The target is a nuclear transport factor 2 family protein from Cellvibrionales: MNTEFVEAYYQTYNSEDPVALSQFYHDDVELSSSQGTQVGVDSILDTYRYLISIFNDQMTPEKITIKGDQVEVMISDRFTAKVNVDDFMGMALAAGDSFTLKLRGIYTVVDEKFKTIVIEQVE

The starting binder is a nanobody (VHH): EVQLQASGGGFVQPGGSLRLSCAASGSTLSNYNIGWFRQAPGKEREFVSAILVYGGGSSYYADSVKGRFTISRDNSKNTVYLQMNSLRAEDTATYYCAPVLLPYMEIPDKYWGQGTQVTVSS

Predicted complex (target, then binder):
């Protein structure tokens, strides 16, 4: 596993193609954050489908560090509203409005697929 | 803006059951992923369970409650429920419900209102 694999993942994420994206995850992948743990590829794709129905969600890897089977990525995650959103977590957004989250992702890769994912918001 | 109200807490003995309710006003819950969180005195708030809008209402649970708690959504009543079975003393906490879009997004402070108290004691 190398930086090209990681970059391909984000390129696929940004393409808004859940079927293509599913190929990067183990069936029993675990995604953890301050809001808990999602288990299974279908769980992650459900969240992704909901998110892209409201936003264009573009993740840019700003720094990739690889140690064995573990990858750390510093991510700039830009969301652009596709529709007017009256209340998104306390925000009113007009279509075309955008905001950016800064994230740190820690991934474990097994057999060229993500087995565990930890995401935390850093800004 | 969605306004959420958690209710249904109470005093229960170990092994007992309670059902919590998260009722919405000002918006339709079918537009929101909803999470349950809890905070015991002197502890940080922790995730309990969430139910998504998309994918037929997929549900997730913290390991500590998996198999004992069930989250569900009733769109006709604009309410999300948390059925808590086989309760233990360590489930004692104030329980909150909040809107959740992403697994990792910080939830604004305004959603952590009064909550509903669950006390499990013999």
């Amino acid at each position: 596993m190398n930086t090209e694999f990681v970059e391909a993942y984000y390129q696929t994420y940004n393409s808004e193609d859940p079927v293509a994206l599913s190929q990067f995850y183990h069936d029993d992948v675990e995604l953890s954050s301050s809001q808990g743990t999602q288990v299974g590829v279908d769980s992650i794709l459900d969240t992704y489908r909901y998110l892209i129905s409201i936003f264009n969600d573009q993740m840019t890897p700003e720094k990739i560090t690889i140690k064995g089977d573990q990858v750390e990525v510093m991510i700039s995650d830009r969301f652009t509203a596709k529709v007017n959103v009256d209340d998104f977590m306390g925000m009113a957004l007009a279509a075309g409005d955008s905001f950016t989250l800064k994230l740190r992702g820690i991934y474990t890769v097994v057999d060229e697929k993500f087995k565990t994912i930890v995401i935390e918001q850093v800004e | 803006e969605v306004q959420l109200q958690a209710s249904g807490g109470g005093f229960v003995q170990p092994g007992g059951s309670l059902r919590l309710s998260c009722a919405a006003s000002g918006s339709t819950l079918s537009n929101y992923n909803i999470g349950w969180f809890r905070q015991a005195p002197g502890k940080e708030r922790e995730f309990v369970s969430a139910i998504l809008v998309y994918g037929g209402g997929s549900s997730y649970y913290a390991d500590s409650v998996k198999g004992r708690f069930t989250i569900s959504r009733d769109n006709s009543k604009n309410t999300v429920y948390l059925q808590m079975n086989s309760l233990r003393a360590e489930d004692t906490a104030t329980y909150y419900c909040a809107p959740v879009l992403l697994p990792y997004m910080e939830i604004p402070d305004k959603y952590w209102g009064q909550g509903t108290q669950v006390t499990v004691s013999s």

Residues are numbered sequentially along each chain, not by an antibody scheme. The site on the target comprises a polar loop from S33 to G36, a helix bearing D46, T47, Y50 and L51, a loop carrying D87, F88 and M89, and strands that contribute F79, F99, I119 and Q121. The nanobody starts with CDR1 and CDR2 against the helix, while CDR3 reaches the helix, both loops and the strands. All structures and outcomes here are computed, and none has been confirmed by experiment. Each mutant is made from the baseline, the best design so far, and compared with it.

E106→P, in CDR3, lowers predicted affinity. The binder's E106 makes a backbone hydrogen bond to target Q121, and with proline the model finds no reliable placement. Proline lacks an amide hydrogen and restricts the backbone, either of which could upset that bond.

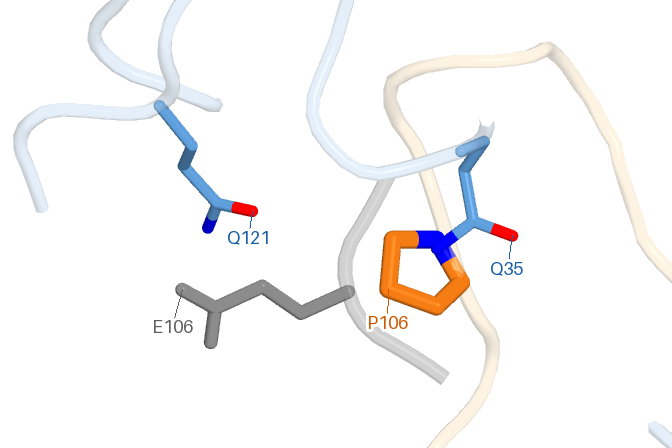
E106→P beside target Q35 and Q121, with the old side chain in gray, the new one in orange and target residues in blue. Throughout, dashed lines are the polar contacts of just the one model drawn; the text follows the consensus of the predictions, so the two can differ.

P108→I, also in CDR3, makes the nanobody less likely to bind, by the model. P108 rests against target M89, but the mutant's position is uncertain. Isoleucine is also nonpolar, so the loss may reflect the shape proline gives the loop.

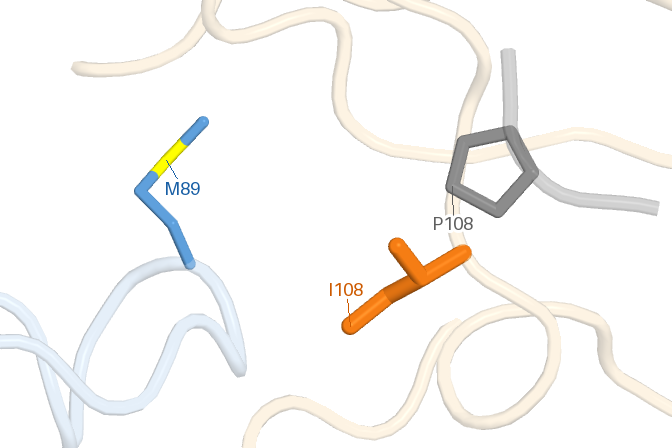
P108→I beside target M89.

With L102→I in CDR3, predicted affinity rises. Isoleucine keeps leucine's backbone hydrogen bond to target Q35 and its contacts with target L51 and F79, and it also reaches target F88 and F99. Branching closer to the backbone seems to fit the same nonpolar volume better among these aromatic rings. This mutant becomes the baseline.

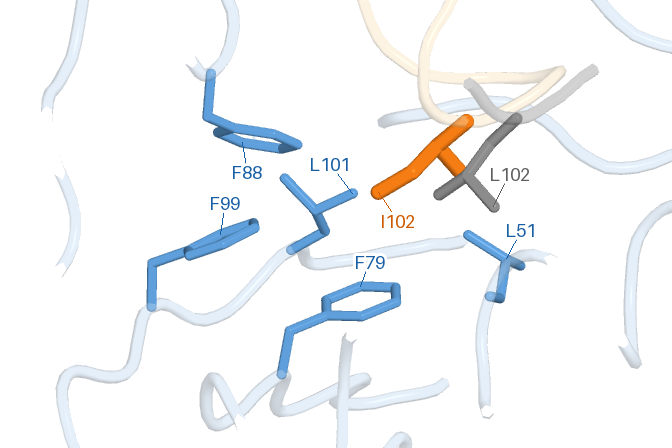
L102→I among target L51, F79, F88 and F99.

I102→W sends predicted affinity sharply down. Isoleucine sits among target L51, F79, F88 and F99, whereas the tryptophan mutant cannot be placed with confidence. The indole ring is probably too large for a space that accepts leucine and isoleucine.

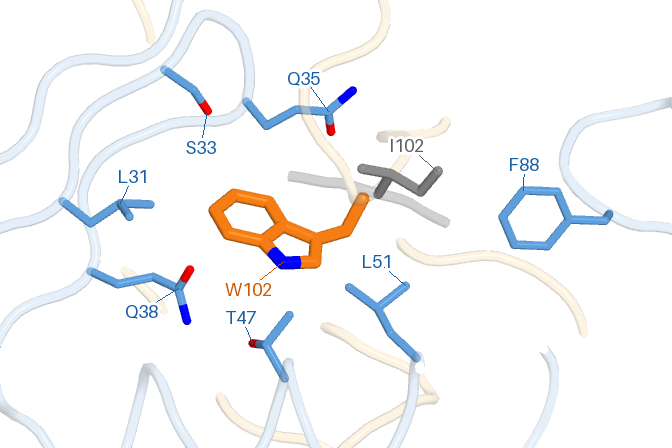
I102→W with target Q35, T47, L51 and F88.

Y54→S, in CDR2, leaves predicted affinity about the same. The tyrosine lies along target D46, R49 and Y50 and hydrogen bonds to the helix backbone, while serine only grazes Y50. The contacts do not explain why giving up so much costs so little. The baseline keeps Y54.

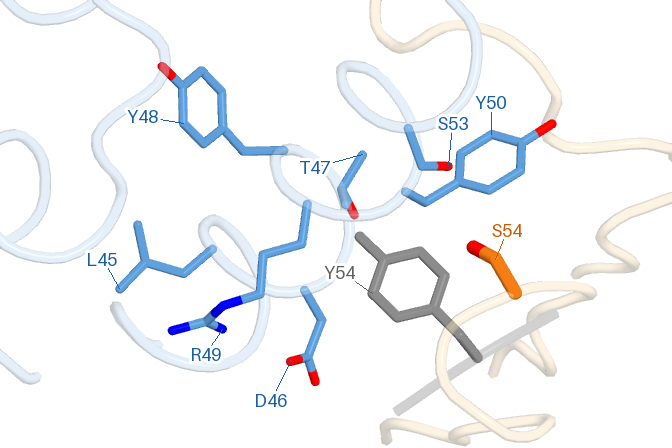
Y54→S beside target D46, T47, R49 and Y50.

The CDR3 mutant Y104→R is less likely to bind, by the model. Y104 contacts target L103 and I119, and no dependable arrangement emerges with arginine. A charged group is plausibly a poor replacement for an aromatic ring on this nonpolar strand surface.

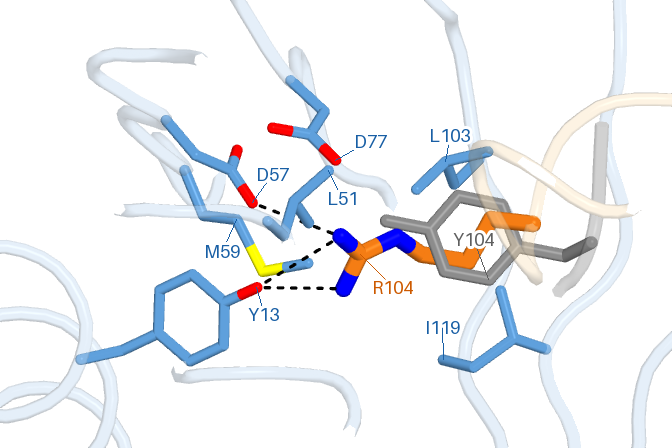
Y104→R with target M59, D77, L103 and I119.

P103→L, in CDR3, brings a large fall in predicted affinity. The proline sits against target T47, and the model cannot settle on a position for the mutant. Leucine may crowd the helix or relax a bend that positions the binder's neighboring I102 and Y104.

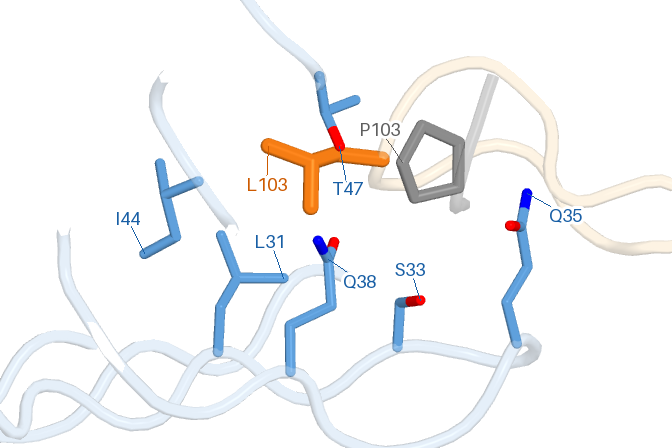
P103→L with target S33, Q35, Q38 and T47.

After E106→R, the nanobody is about as likely to bind as before, by the model. Arginine preserves the backbone hydrogen bond to target Q121, lies against that residue and bonds to its backbone as well. Elsewhere, binder L52 loses contact with target D46, and binder I102 with target L51. Since a charge reversal is tolerated and proline is not, the backbone appears to be what matters here. E106 stays.

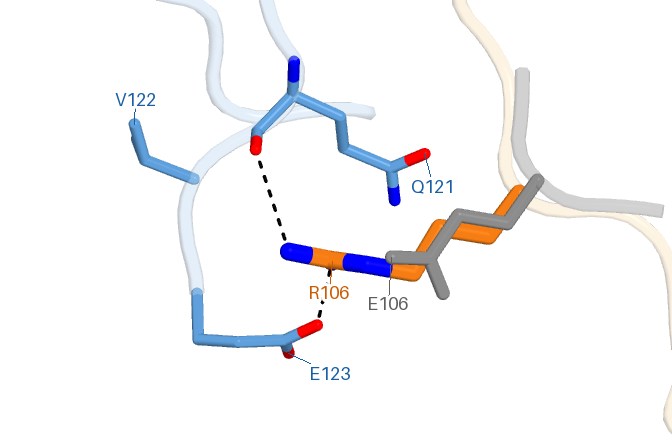
E106→R beside target Q121, V122 and E123.

N33→P, in CDR1, raises predicted affinity. Both residues contact target Y50, so the visible differences lie elsewhere. The backbone of binder N31 gains a hydrogen bond to Y50, and binder Y60 and V100 pick up target T37 and Q35, respectively, although binder Y32 loses its hydrogen bond to target D87. Proline may hold CDR1 in a shape that suits the helix. The substitution joins I102 in the baseline.

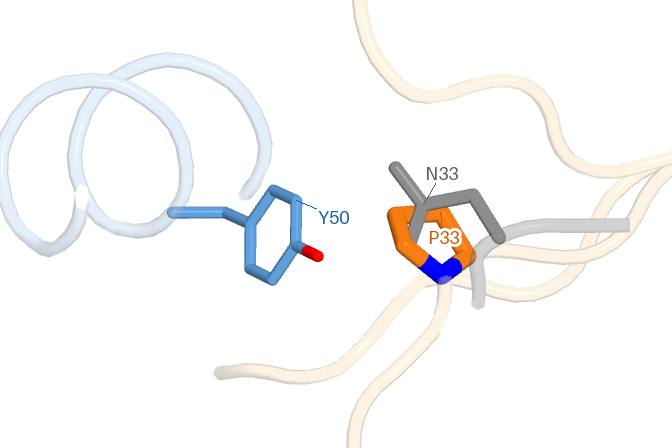
N33→P beside target Y50.

Predicted affinity falls with M105→F in CDR3. Phenylalanine retains methionine's backbone hydrogen bond to target Q35 and its contacts with target M89, F99 and L101, and adds target F88. Binder Y104 also gains target F79. However, binder I102 parts from target F99, and the salt bridge between binder K110 and target D87 disappears. The rigid ring may displace neighbors that flexible methionine accommodates.

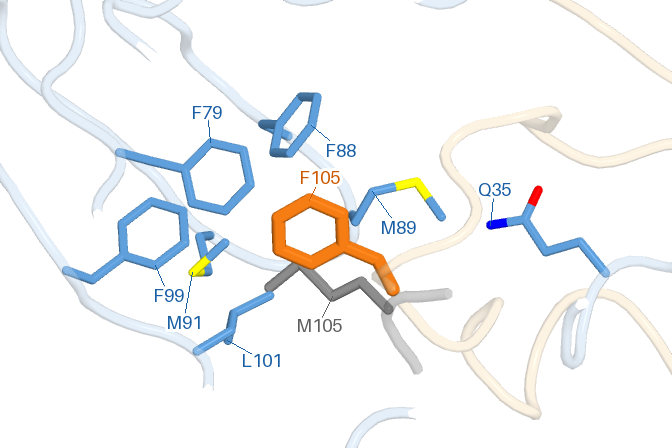
M105→F among target Q35, F88, M89, F99 and L101.

P103→L, now made on the baseline containing P33, lowers predicted affinity. Here the proline's backbone hydrogen bonds to target S33 and Q35. Leucine keeps the S33 bond and the contact with target T47, and touches target Q35 and Q38, but neither it nor binder I102 retains a backbone bond to Q35. Binder Y60 also moves from target T37 and Q38 to S43. This suggests that proline helps align CDR3 with the polar loop.

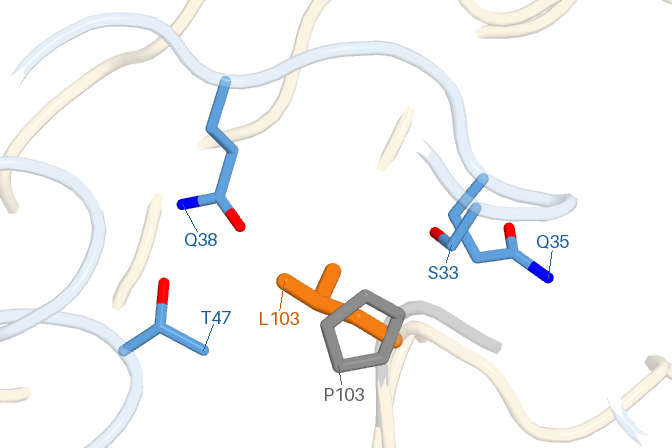
P103→L beside target S33, Q35, Q38 and T47.

I107→V, in CDR3, makes little difference to predicted affinity. Isoleucine leans on target Q35, while the shorter valine only brushes target Q35 and M89, and binder M105 loses target F99. The extra carbon apparently contributes little, and the baseline retains I107.

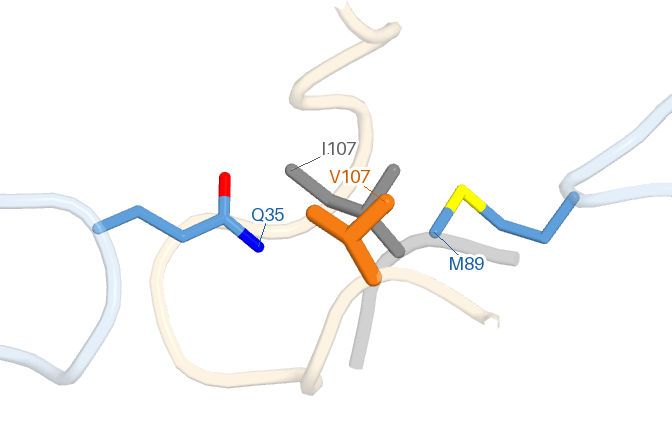
I107→V with target Q35 and M89.

I102→W, made with P33 present, leaves the nanobody far less likely to bind, by the model. Isoleucine's backbone bond to target Q35 and its fit among the target's phenylalanines give way to an uncertain placement. The same result on both baselines supports a size limit at this position.

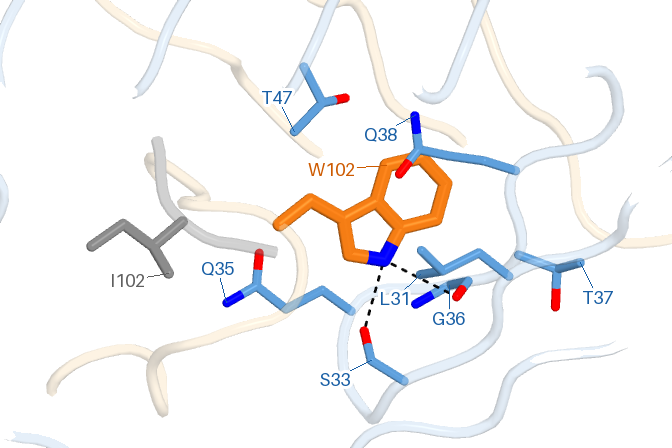
I102→W with target L31, S33, Q35, Q38 and T47.

For L52→Y in CDR2, predicted affinity falls. Leucine only skims target Q38, S43, D46 and T47, whereas tyrosine presses on T47 and hydrogen bonds to it and to Q38. Binder Y104 gains target M59, but binder M105 loses target F99 and binder K110 loses its salt bridge to target D87. The larger residue may win its local bonds at the expense of how CDR3 sits.

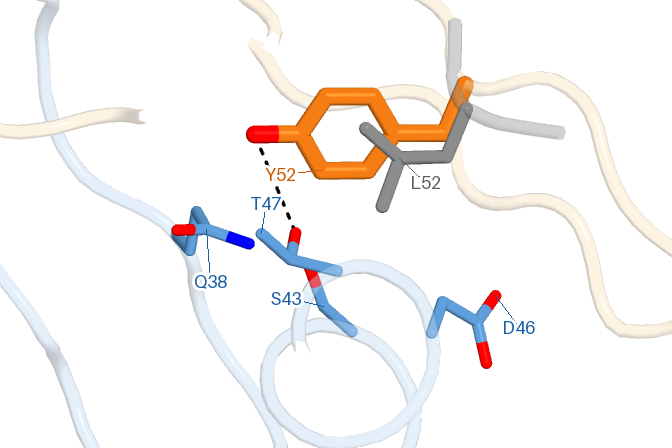
L52→Y beside target Q38, S43, D46 and T47.

V100→L, in CDR3, produces a large rise in predicted affinity. Both side chains contact target Q35, but the nanobody shifts on the target. Binder V2 now meets target M89 and G90, and binder S27 hydrogen bonds to target D87. In exchange, binder N31 loses its backbone bond to target Y50, binder L101 its packing against Y50, and binder I102 its contact with target L51. The benefit probably comes from the longer side chain reseating the binder, since its own partner is unchanged. This mutant becomes the baseline.

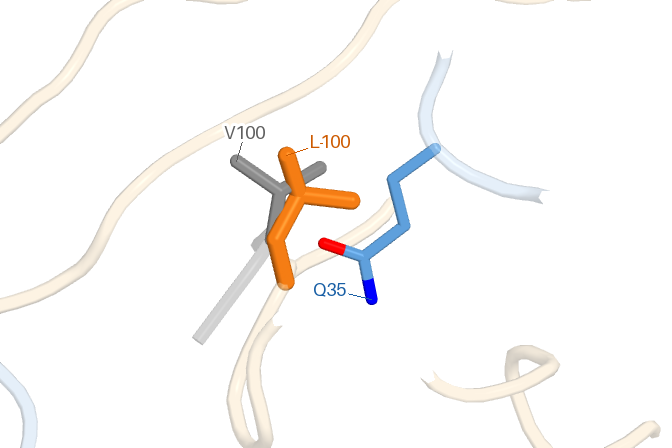
V100→L beside target Q35.

With T28→N in CDR1, predicted affinity holds roughly steady. Threonine is at the fringe of target D87 and M89, and asparagine only just reaches D87. Exchanging small polar residues at the rim seems to matter little, so T28 remains.

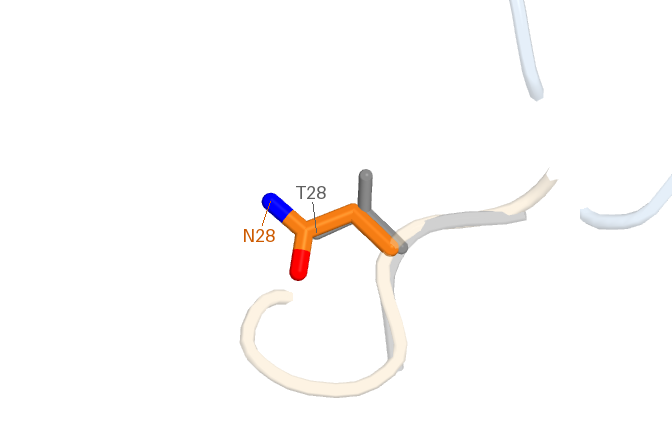
T28→N, with no target residue close enough to be drawn.

The E106→V mutant is about as likely to bind as the baseline, by the model. Glutamate's backbone bonds to target S34 and Q121, while valine keeps only the Q121 bond and rests against that residue. Binder V2 trades target M89 and G90 for F88 and a backbone bond to D87, binder P99 gains target F88, and binder S27 loses its bond to D87. These changes appear to balance, and the substitution is not carried forward.

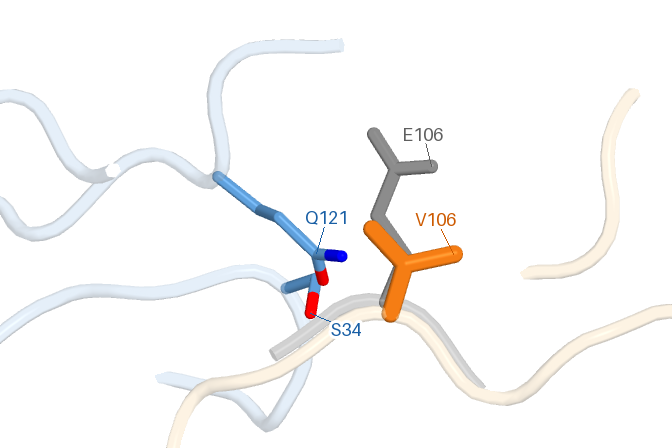
E106→V beside target S34 and Q121.

The best design carries N33→P, V100→L and L102→I. Its interface is modelled with confidence, and its predicted affinity is far above that of the start: EVQLQASGGGFVQPGGSLRLSCAASGSTLSNYPIGWFRQAPGKEREFVSAILVYGGGSSYYADSVKGRFTISRDNSKNTVYLQMNSLRAEDTATYYCAPLLIPYMEIPDKYWGQGTQVTVSS

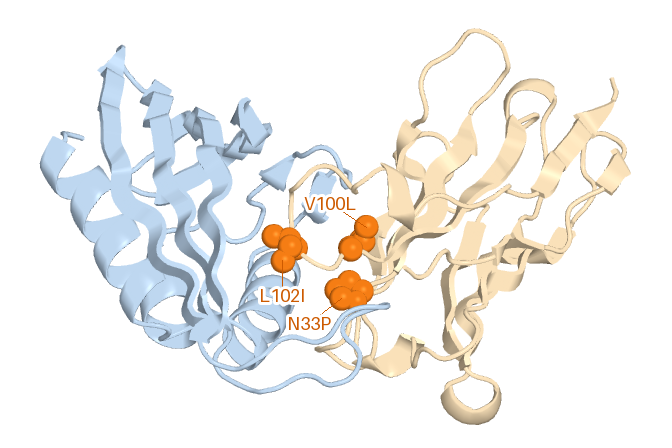
The final complex, with the target in pale blue, the binder in pale orange and the side chains that differ from the start as orange spheres.

The predictions favor a binder whose CDR3, from position 100 to 106, pairs backbone hydrogen bonds with well-sized nonpolar side chains. The backbone of this stretch bonds to target S34, Q35, Y50 and Q121. Leucine is preferred to valine at 100, beside target Q35, and isoleucine to leucine at 102, among target F55, F79 and F99. Proline suits 103 against the helix, tyrosine suits 104 near target L31 and I119, and methionine suits 105 on the strands. Around this core, the model favors proline at binder position 33, against target Y50, and keeping proline at 108.

Binder positions 28, 54, 106 and 107 accept some substitutions with little predicted effect. The changes the predictions disfavor are tryptophan at 102, larger aromatic residues at 52 and 105, arginine at 104, proline at 106, and bulkier aliphatic residues in place of the prolines at 103 and 108. Extra local contacts are not enough to raise predicted affinity, and they seem to cost more than they give when they disturb the fit of CDR3.